# Side-chain replacements in a nanobody against a Flavobacterium cystatin domain

A lysine stands out from one strand of the target, a positive charge beside a largely nonpolar helix face. The target is a cystatin domain-containing protein from Flavobacterium, possibly represented here by a single domain, and the binder is a 113-residue nanobody (VHH). All structures and binding changes described here are computed, and none has been checked by experiment.

Target sequence: MSNQTLASLEPIVGGWSEFQKLTVEDLLVFNKALEGYVGVKYTPTKVAIQIVAGTNYRFRCTASVPPYDDAYESVVKIIKPLEGDPYVVKITRI

Starting nanobody: DVQLVESGGGLVQPGGSLRLSCAASESSFSLSIWAWYRQGPGEQRELVAVIFPDGDTLYADSVKGRFTISRDNAKNMVYLLMSNLRPEDTAVYYCNRIGGKPWGQGTQVTVSS

The two are predicted to dock like this:
């Protein structure tokens, strides 16, 4: 039973949090979602979350391509569904 | 490439202490988030302790107050001081950066009477 499932009441998408400190759970999600990624080293610094049926994440990251020390910023968007493993949906250089 | 060498494990009695070391050959070591993980028999690798570039730390609830992670950026070393060890802490311990790919061989910690 959904309190708000029908057209205008599909699962309520919570607002996004402010960017906040990373937690252990956030880092586990990040690691799992990025397992298949190679080449670019993403180091998360902050995260914003949005509670839905599962959880949506925006990780603010510094990014670099070893062995080069040049770094740039990116946002890594990850979906963690209620069931199943988290996965990257989009990476945006900012 | 990252190369990771864990050491310092061993056999210890309940209530005992060990200090694990991790030598990491990684460019930009000081900018990375470093972590210790552990893996018991038949279990998945779990995150135990995290240290950020600014020195902040995070711990799994099961080890809070007993374990301390630290880092030495000059030596590219990560440490885990484990105190008041319990049999359930028995595992192979691994270090890695967050987002890191290759794993070292780990170091075995066995807590038994």

Residues are numbered sequentially along each chain, with no antibody scheme applied. The lysine is target Lys41, and in the starting model the binder's CDR1 surrounds it with polar partners: Glu26 forms a salt bridge, Ser27 a backbone hydrogen bond and Ser32 a further hydrogen bond. CDR2 covers target Leu22, Thr23, Val24 and Leu27, while CDR3 lies between the helix and the strand. From the binder's framework, Tyr37 hydrogen-bonds to target Asn31, and Leu47 rests on target Val24 and Leu28.

Each mutant is built on the working design, meaning the best sequence so far, and is compared with it. At first this is the starting nanobody.

## S32Y

Judged against the working design, the S32Y mutant's predicted hold on the target is much looser. Binder Ser32, in CDR1, offers a small hydroxyl group for a hydrogen bond with target Lys41. Tyrosine also has a hydroxyl, but carries it at the far end of a bulky ring. The mutant has no reliable modelled pose, so its contacts are unknown; the ring may be hard to accommodate in this sequence. Ser32 stays.

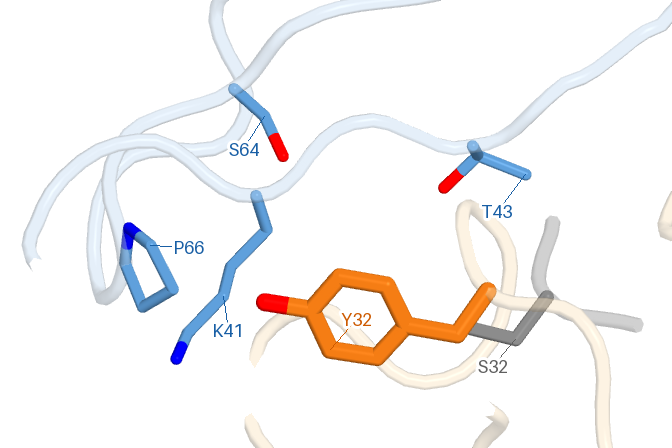
S32Y near target Lys41, Thr43, Ser64 and Pro66, with the old side chain in gray, the new one in orange and target residues in blue. In every panel, a dashed line is a polar contact in that particular model; the text goes by what most predictions agree on, which may be fewer bonds.

## S32Y+I33T

The S32Y+I33T mutant is predicted to lose a great deal of affinity. Binder Ile33, the next CDR1 residue, lies against target Thr43 and Pro44 on the strand. Threonine keeps the branched shape but is smaller and more polar, which should make it a weaker partner for a proline ring. No dependable pose emerges, and the pair is dropped. Because S32Y alone fares as badly, the separate effect of I33T cannot be read.

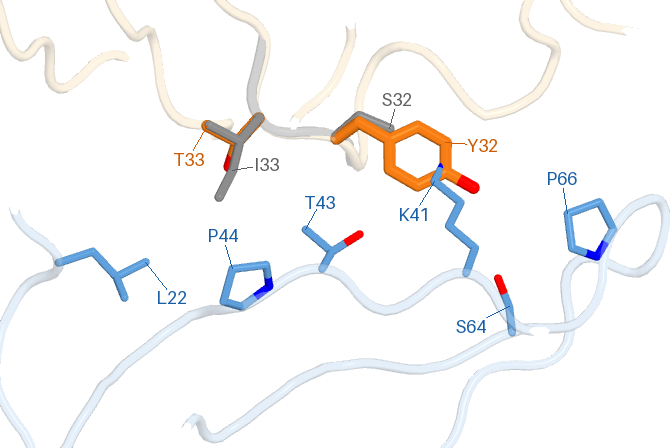
S32Y+I33T laid onto the earlier design's pose, with target Leu22, Lys41, Thr43, Pro44, Ser64 and Pro66.

## L58G+Y59T

If L58G+Y59T is made, binding is likely to be far poorer. In the binder's CDR2, Leu58 covers target Thr23 and Val24, where a loop runs into the helix, while Tyr59 only grazes Val24. Glycine removes the leucine side chain altogether and makes the backbone more flexible, and threonine removes an aromatic ring. Lost nonpolar cover is a plausible cause, but the mutant cannot be placed with confidence and the two replacements cannot be separated. Neither is kept.

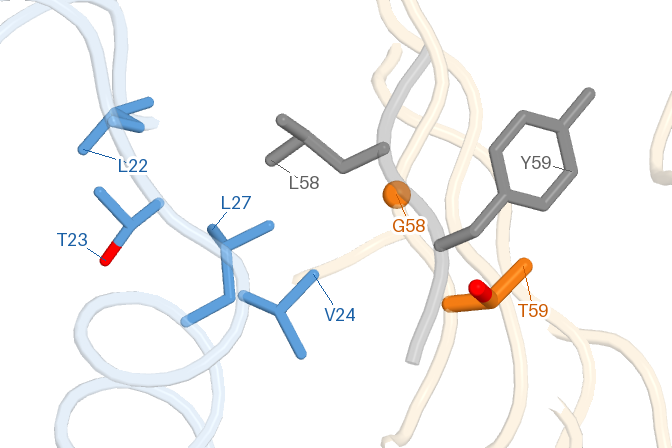
L58G+Y59T beside target Leu22, Thr23, Val24 and Leu27.

## L58I

L58I on the binder sends predicted binding sharply down. Isoleucine matches leucine in size and hydrophobicity, but branches one carbon closer to the backbone. Even this small difference leaves the complex without a trustworthy pose. The fit over target Thr23 and Val24 therefore seems to depend on side-chain shape as well as nonpolar character, and Leu58 is retained.

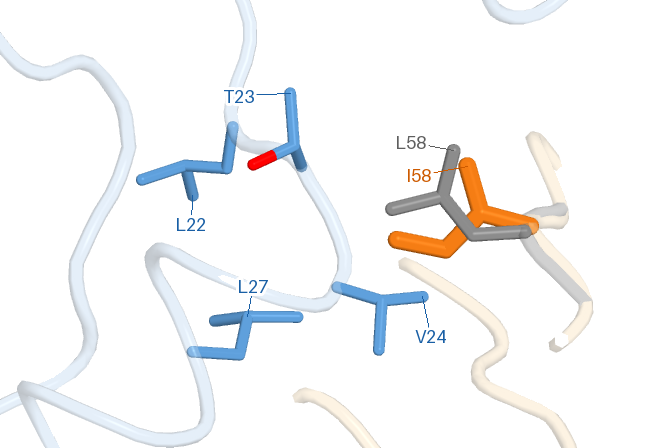
L58I beside target Leu22, Thr23, Val24 and Leu27.

## S27V

Relative to the working design, the modelled grip of the S27V mutant is looser. Binder Ser27, in CDR1, makes a backbone hydrogen bond to target Lys41, whereas Val27 instead leans on target Pro67 in a loop. A side-chain replacement leaves the backbone atoms in place chemically, so the missing bond suggests that CDR1 shifts. The new nonpolar contact apparently does not make up for it, and Ser27 remains.

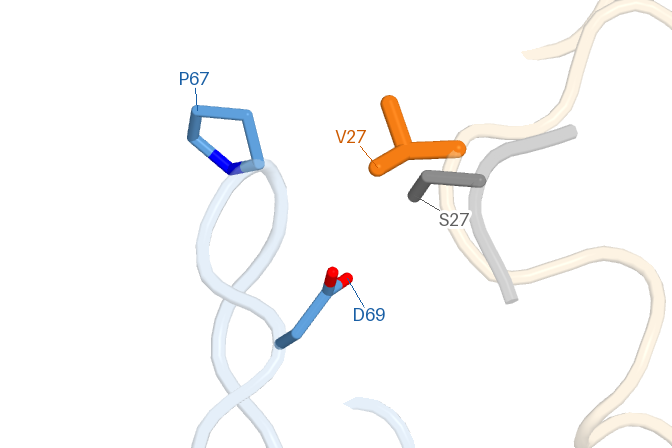
S27V near target Pro67 and Asp69.

## S32Y+G99A

The S32Y+G99A mutant gains predicted affinity and becomes the working design. In CDR3, binder Ala99 preserves the backbone hydrogen bond that Gly99 makes to target Asn31, and its methyl group adds contact with target Phe30 on the helix. In CDR1, Tyr32 now lies against target Lys41 in place of the serine's hydrogen bond, an arrangement that suits an aromatic ring and a long lysine chain. The salt bridge from binder Glu26 to Lys41 is lost.

Since S32Y alone is strongly unfavorable in the models, G99A is what makes the difference when Tyr32 is present. Alanine may both fill space and steady CDR3. It is not tested alone, however, so whether the tyrosine adds to the gain is unknown. Both replacements are carried forward.

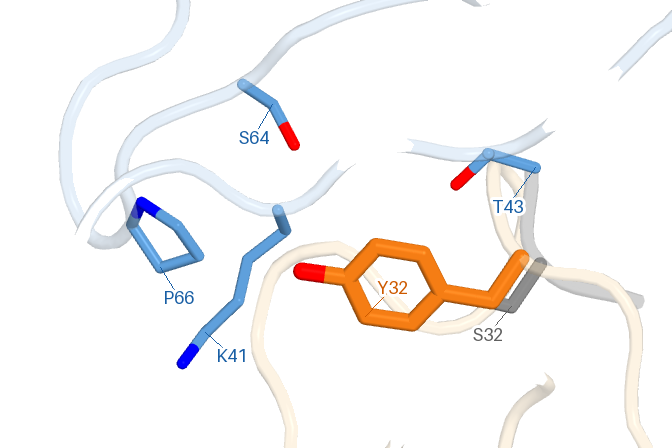
The S32Y replacement of this mutant, with target Lys41, Thr43, Ser64 and Pro66.

## E26R+F52Y

With E26R+F52Y, binding is expected to be much poorer. Binder Glu26 now only brushes target Pro66, and arginine reverses its charge on a loop that runs near target Lys41. Binder Phe52, in CDR2, rests on target Leu22, and tyrosine adds a polar hydroxyl at this nonpolar contact. Either replacement could be costly, but there is no credible pose to show which, and both are discarded.

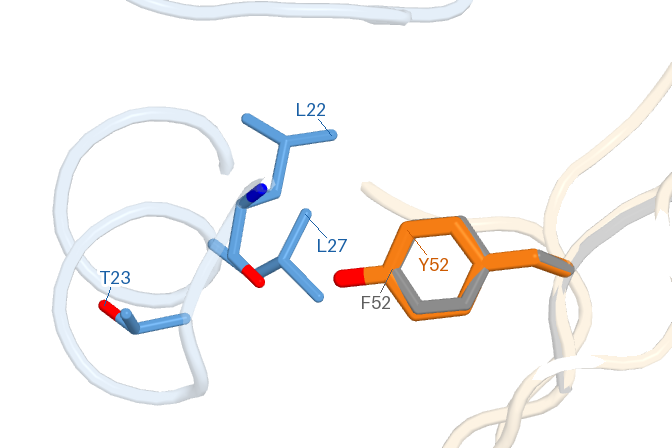
The F52Y replacement laid onto the earlier design's pose, with target Leu22, Thr23 and Leu27.

## I98V

For I98V, computed binding falls far below that of the working design. Binder Ile98 reaches from CDR3 to target Leu27, Phe30 and Asn31 on the helix and to Pro44 on the strand, bridging the two parts of the site. Valine is shorter by a single carbon, yet the mutant has no convincing pose. The likely inference is that this hollow needs a closely matched side chain. Ile98 stays.

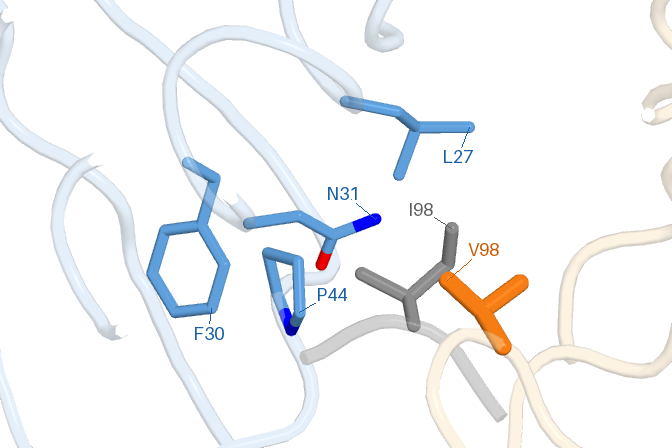
I98V among target Leu27, Phe30, Asn31 and Pro44.

## Y32K

Against the working design, the Y32K mutant's predicted hold is far looser. The replacement removes the binder ring that lies on target Lys41 and introduces a positive charge where binder Arg97 already brings one close. Repulsion and the loss of a flat packing surface are both reasonable explanations, although the pose is too uncertain to confirm either. Tyr32 is kept.

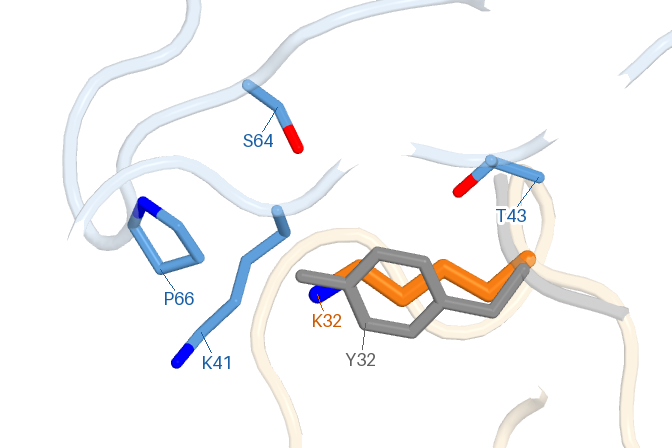
Y32K laid onto the earlier design's pose, with target Lys41, Thr43, Ser64 and Pro66.

## S27Y+Y32K

The S27Y+Y32K mutant loses affinity in the prediction and is not adopted. Binder Ser27 only skims target Pro66 and Pro67 in the working design, while Tyr27 settles against both, as aromatic rings often do with prolines. Binder Lys32 packs against target Lys41, so the like charges do not rule out contact.

The loss is smaller than with Y32K alone, which suggests that Tyr27 partly compensates in this background. Its value alongside Tyr32 is untested.

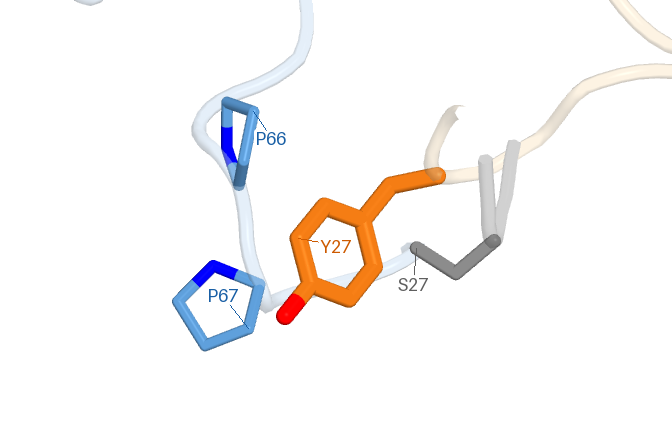
The S27Y replacement beside target Pro66 and Pro67.

## L58F

If binder Leu58 becomes phenylalanine (L58F), binding is likely to be far poorer. The larger, rigid ring takes the place of a side chain that fits over target Thr23 and Val24, and no reliable pose results. Together with L58I, this argues that neither hydrophobicity nor extra bulk can stand in for the shape of leucine. The working design is unchanged.

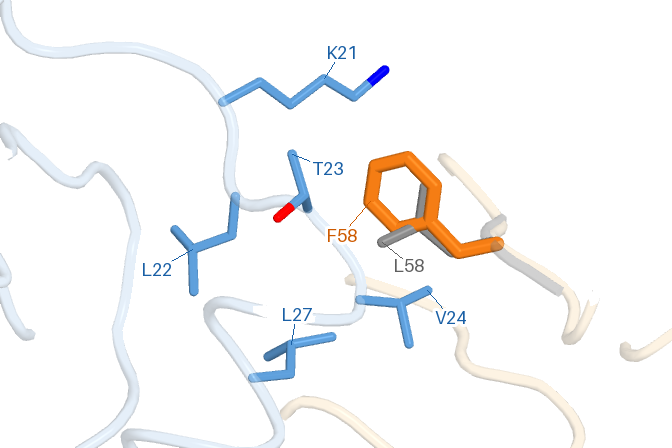
L58F near target Lys21, Leu22, Thr23, Val24 and Leu27.

## E26S

E26S brings the binder's predicted affinity down. Binder Glu26 has only a glancing contact with target Pro66, and Ser26 has no persistent contact at all. Elsewhere, binder Ile98 gains a backbone hydrogen bond to target Lys41. These contacts do not explain the loss. One possibility, also consistent with the mutant containing E26R, is that a negative charge helps near Lys41 even without a salt bridge. Glu26 is retained.

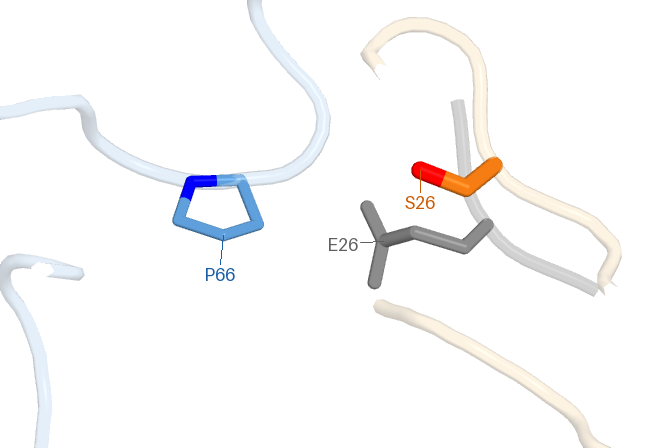
E26S near target Pro66.

## S27D

The S27D mutant's modelled hold is neither firmer nor looser than that of the working design. Binder Ser27 lightly touches target Pro66 and Pro67, and Asp27 lightly touches only Pro66. A salt bridge present in the working design, between binder Asp56 and target Lys21, also disappears without an evident net cost. This edge of the interface seems to tolerate a small acidic residue, but with no predicted gain Ser27 stays.

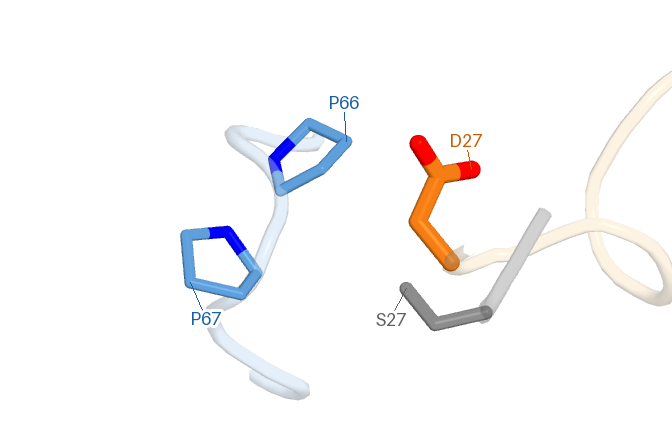
S27D beside target Pro66 and Pro67.

## L31Y+I98L

The L31Y+I98L mutant is computed to lose much of its affinity. Binder Leu31, in CDR1, makes only marginal contact with target Thr43 and Ser64, and tyrosine adds bulk there. Leucine at binder position 98 keeps the volume of isoleucine but moves the branch within the hollow formed by target Leu27, Phe30, Asn31 and Pro44. The complex cannot be modelled with confidence. The result agrees with the sensitivity seen for I98V, although L31Y could also be responsible, and the pair is dropped.

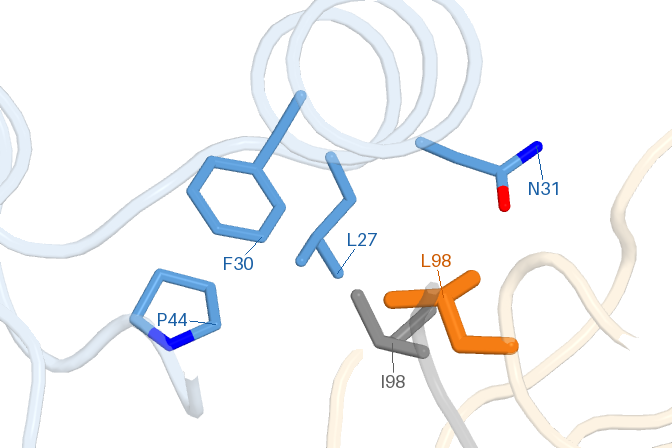
The I98L replacement among target Leu27, Phe30, Asn31 and Pro44.

## K101N

If K101N is made, binding is likely to be better, and this mutant becomes the working design. In the starting model, binder Lys101 of CDR3 touches target Glu35 and hydrogen-bonds to the backbone of target Tyr37. By this stage it has no lasting target contact, and neither does Asn101. The salt bridge between binder Asp56 and target Lys21 is lost, so the contacts do not account for the gain. Removing a positive charge or altering the conformational preferences of CDR3 may contribute.

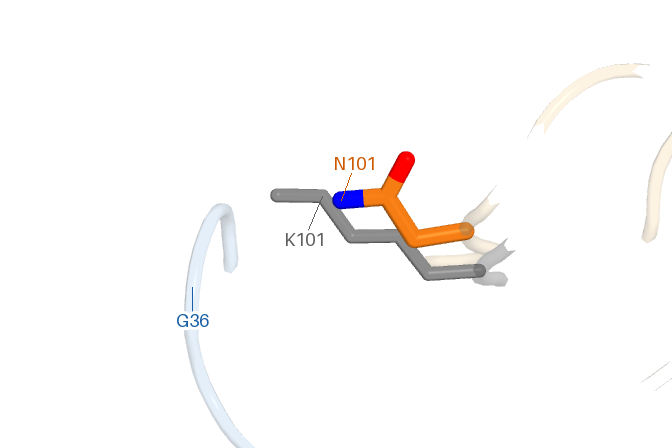
K101N near target Gly36.

## R97K

R97K on the binder lowers predicted binding steeply. Binder Arg97, in CDR3, packs against target Lys41 despite their like charges. Lysine keeps the charge but concentrates it in a small amino group, whereas arginine spreads it over a flat guanidinium group with more capacity for hydrogen bonding. The mutant has no dependable pose, which suggests that arginine's shape or bonding matters here. Arg97 is kept.

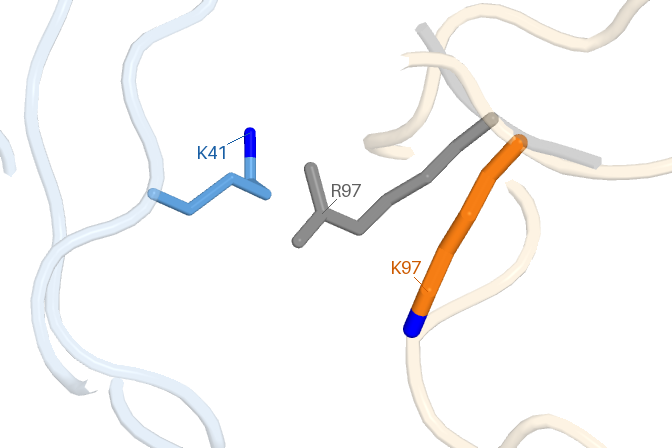
R97K beside target Lys41.

## The final design

The best design carries S32Y+G99A+K101N. It is predicted to bind far better than the starting nanobody, and its interface is modelled with confidence. Binder Ala99 now contacts target Leu34 as well as Phe30.

Final nanobody: DVQLVESGGGLVQPGGSLRLSCAASESSFSLYIWAWYRQGPGEQRELVAVIFPDGDTLYADSVKGRFTISRDNAKNMVYLLMSNLRPEDTAVYYCNRIAGNPWGQGTQVTVSS

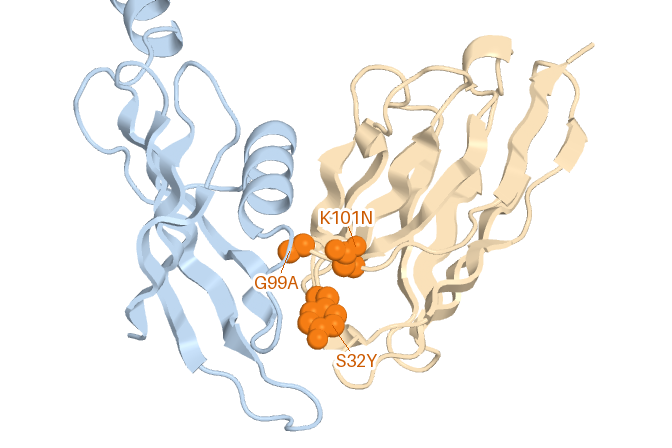
The whole final complex, with the target in pale blue, the binder in pale orange and the side chains that differ from the start as orange spheres.

## What this target wants from a binder

The predictions favor closely fitted nonpolar side chains along the target helix and its neighbors. Binder position 98 prefers isoleucine in the hollow between target Leu27, Phe30, Asn31 and Pro44, and position 58 prefers leucine over target Thr23 and Val24. Binder Ile33, Leu47, Val50 and Phe52 complete this surface, though none is tested alone. Target Asn31 is the polar anchor, hydrogen-bonding to binder Tyr37 and to the backbone of Ala99, whose methyl group meets the helix.

At target Lys41, the models favor binder Arg97 and Tyr32, the tyrosine only in company with Ala99. Toward the edges, they favor glutamate at binder position 26, serine or aspartate at 27, and asparagine over lysine at 101.

The predictions argue against lysine at binder positions 32 and 97, against removing the acid at 26, and against reshaping 58 or 98, where even conservative replacements are costly.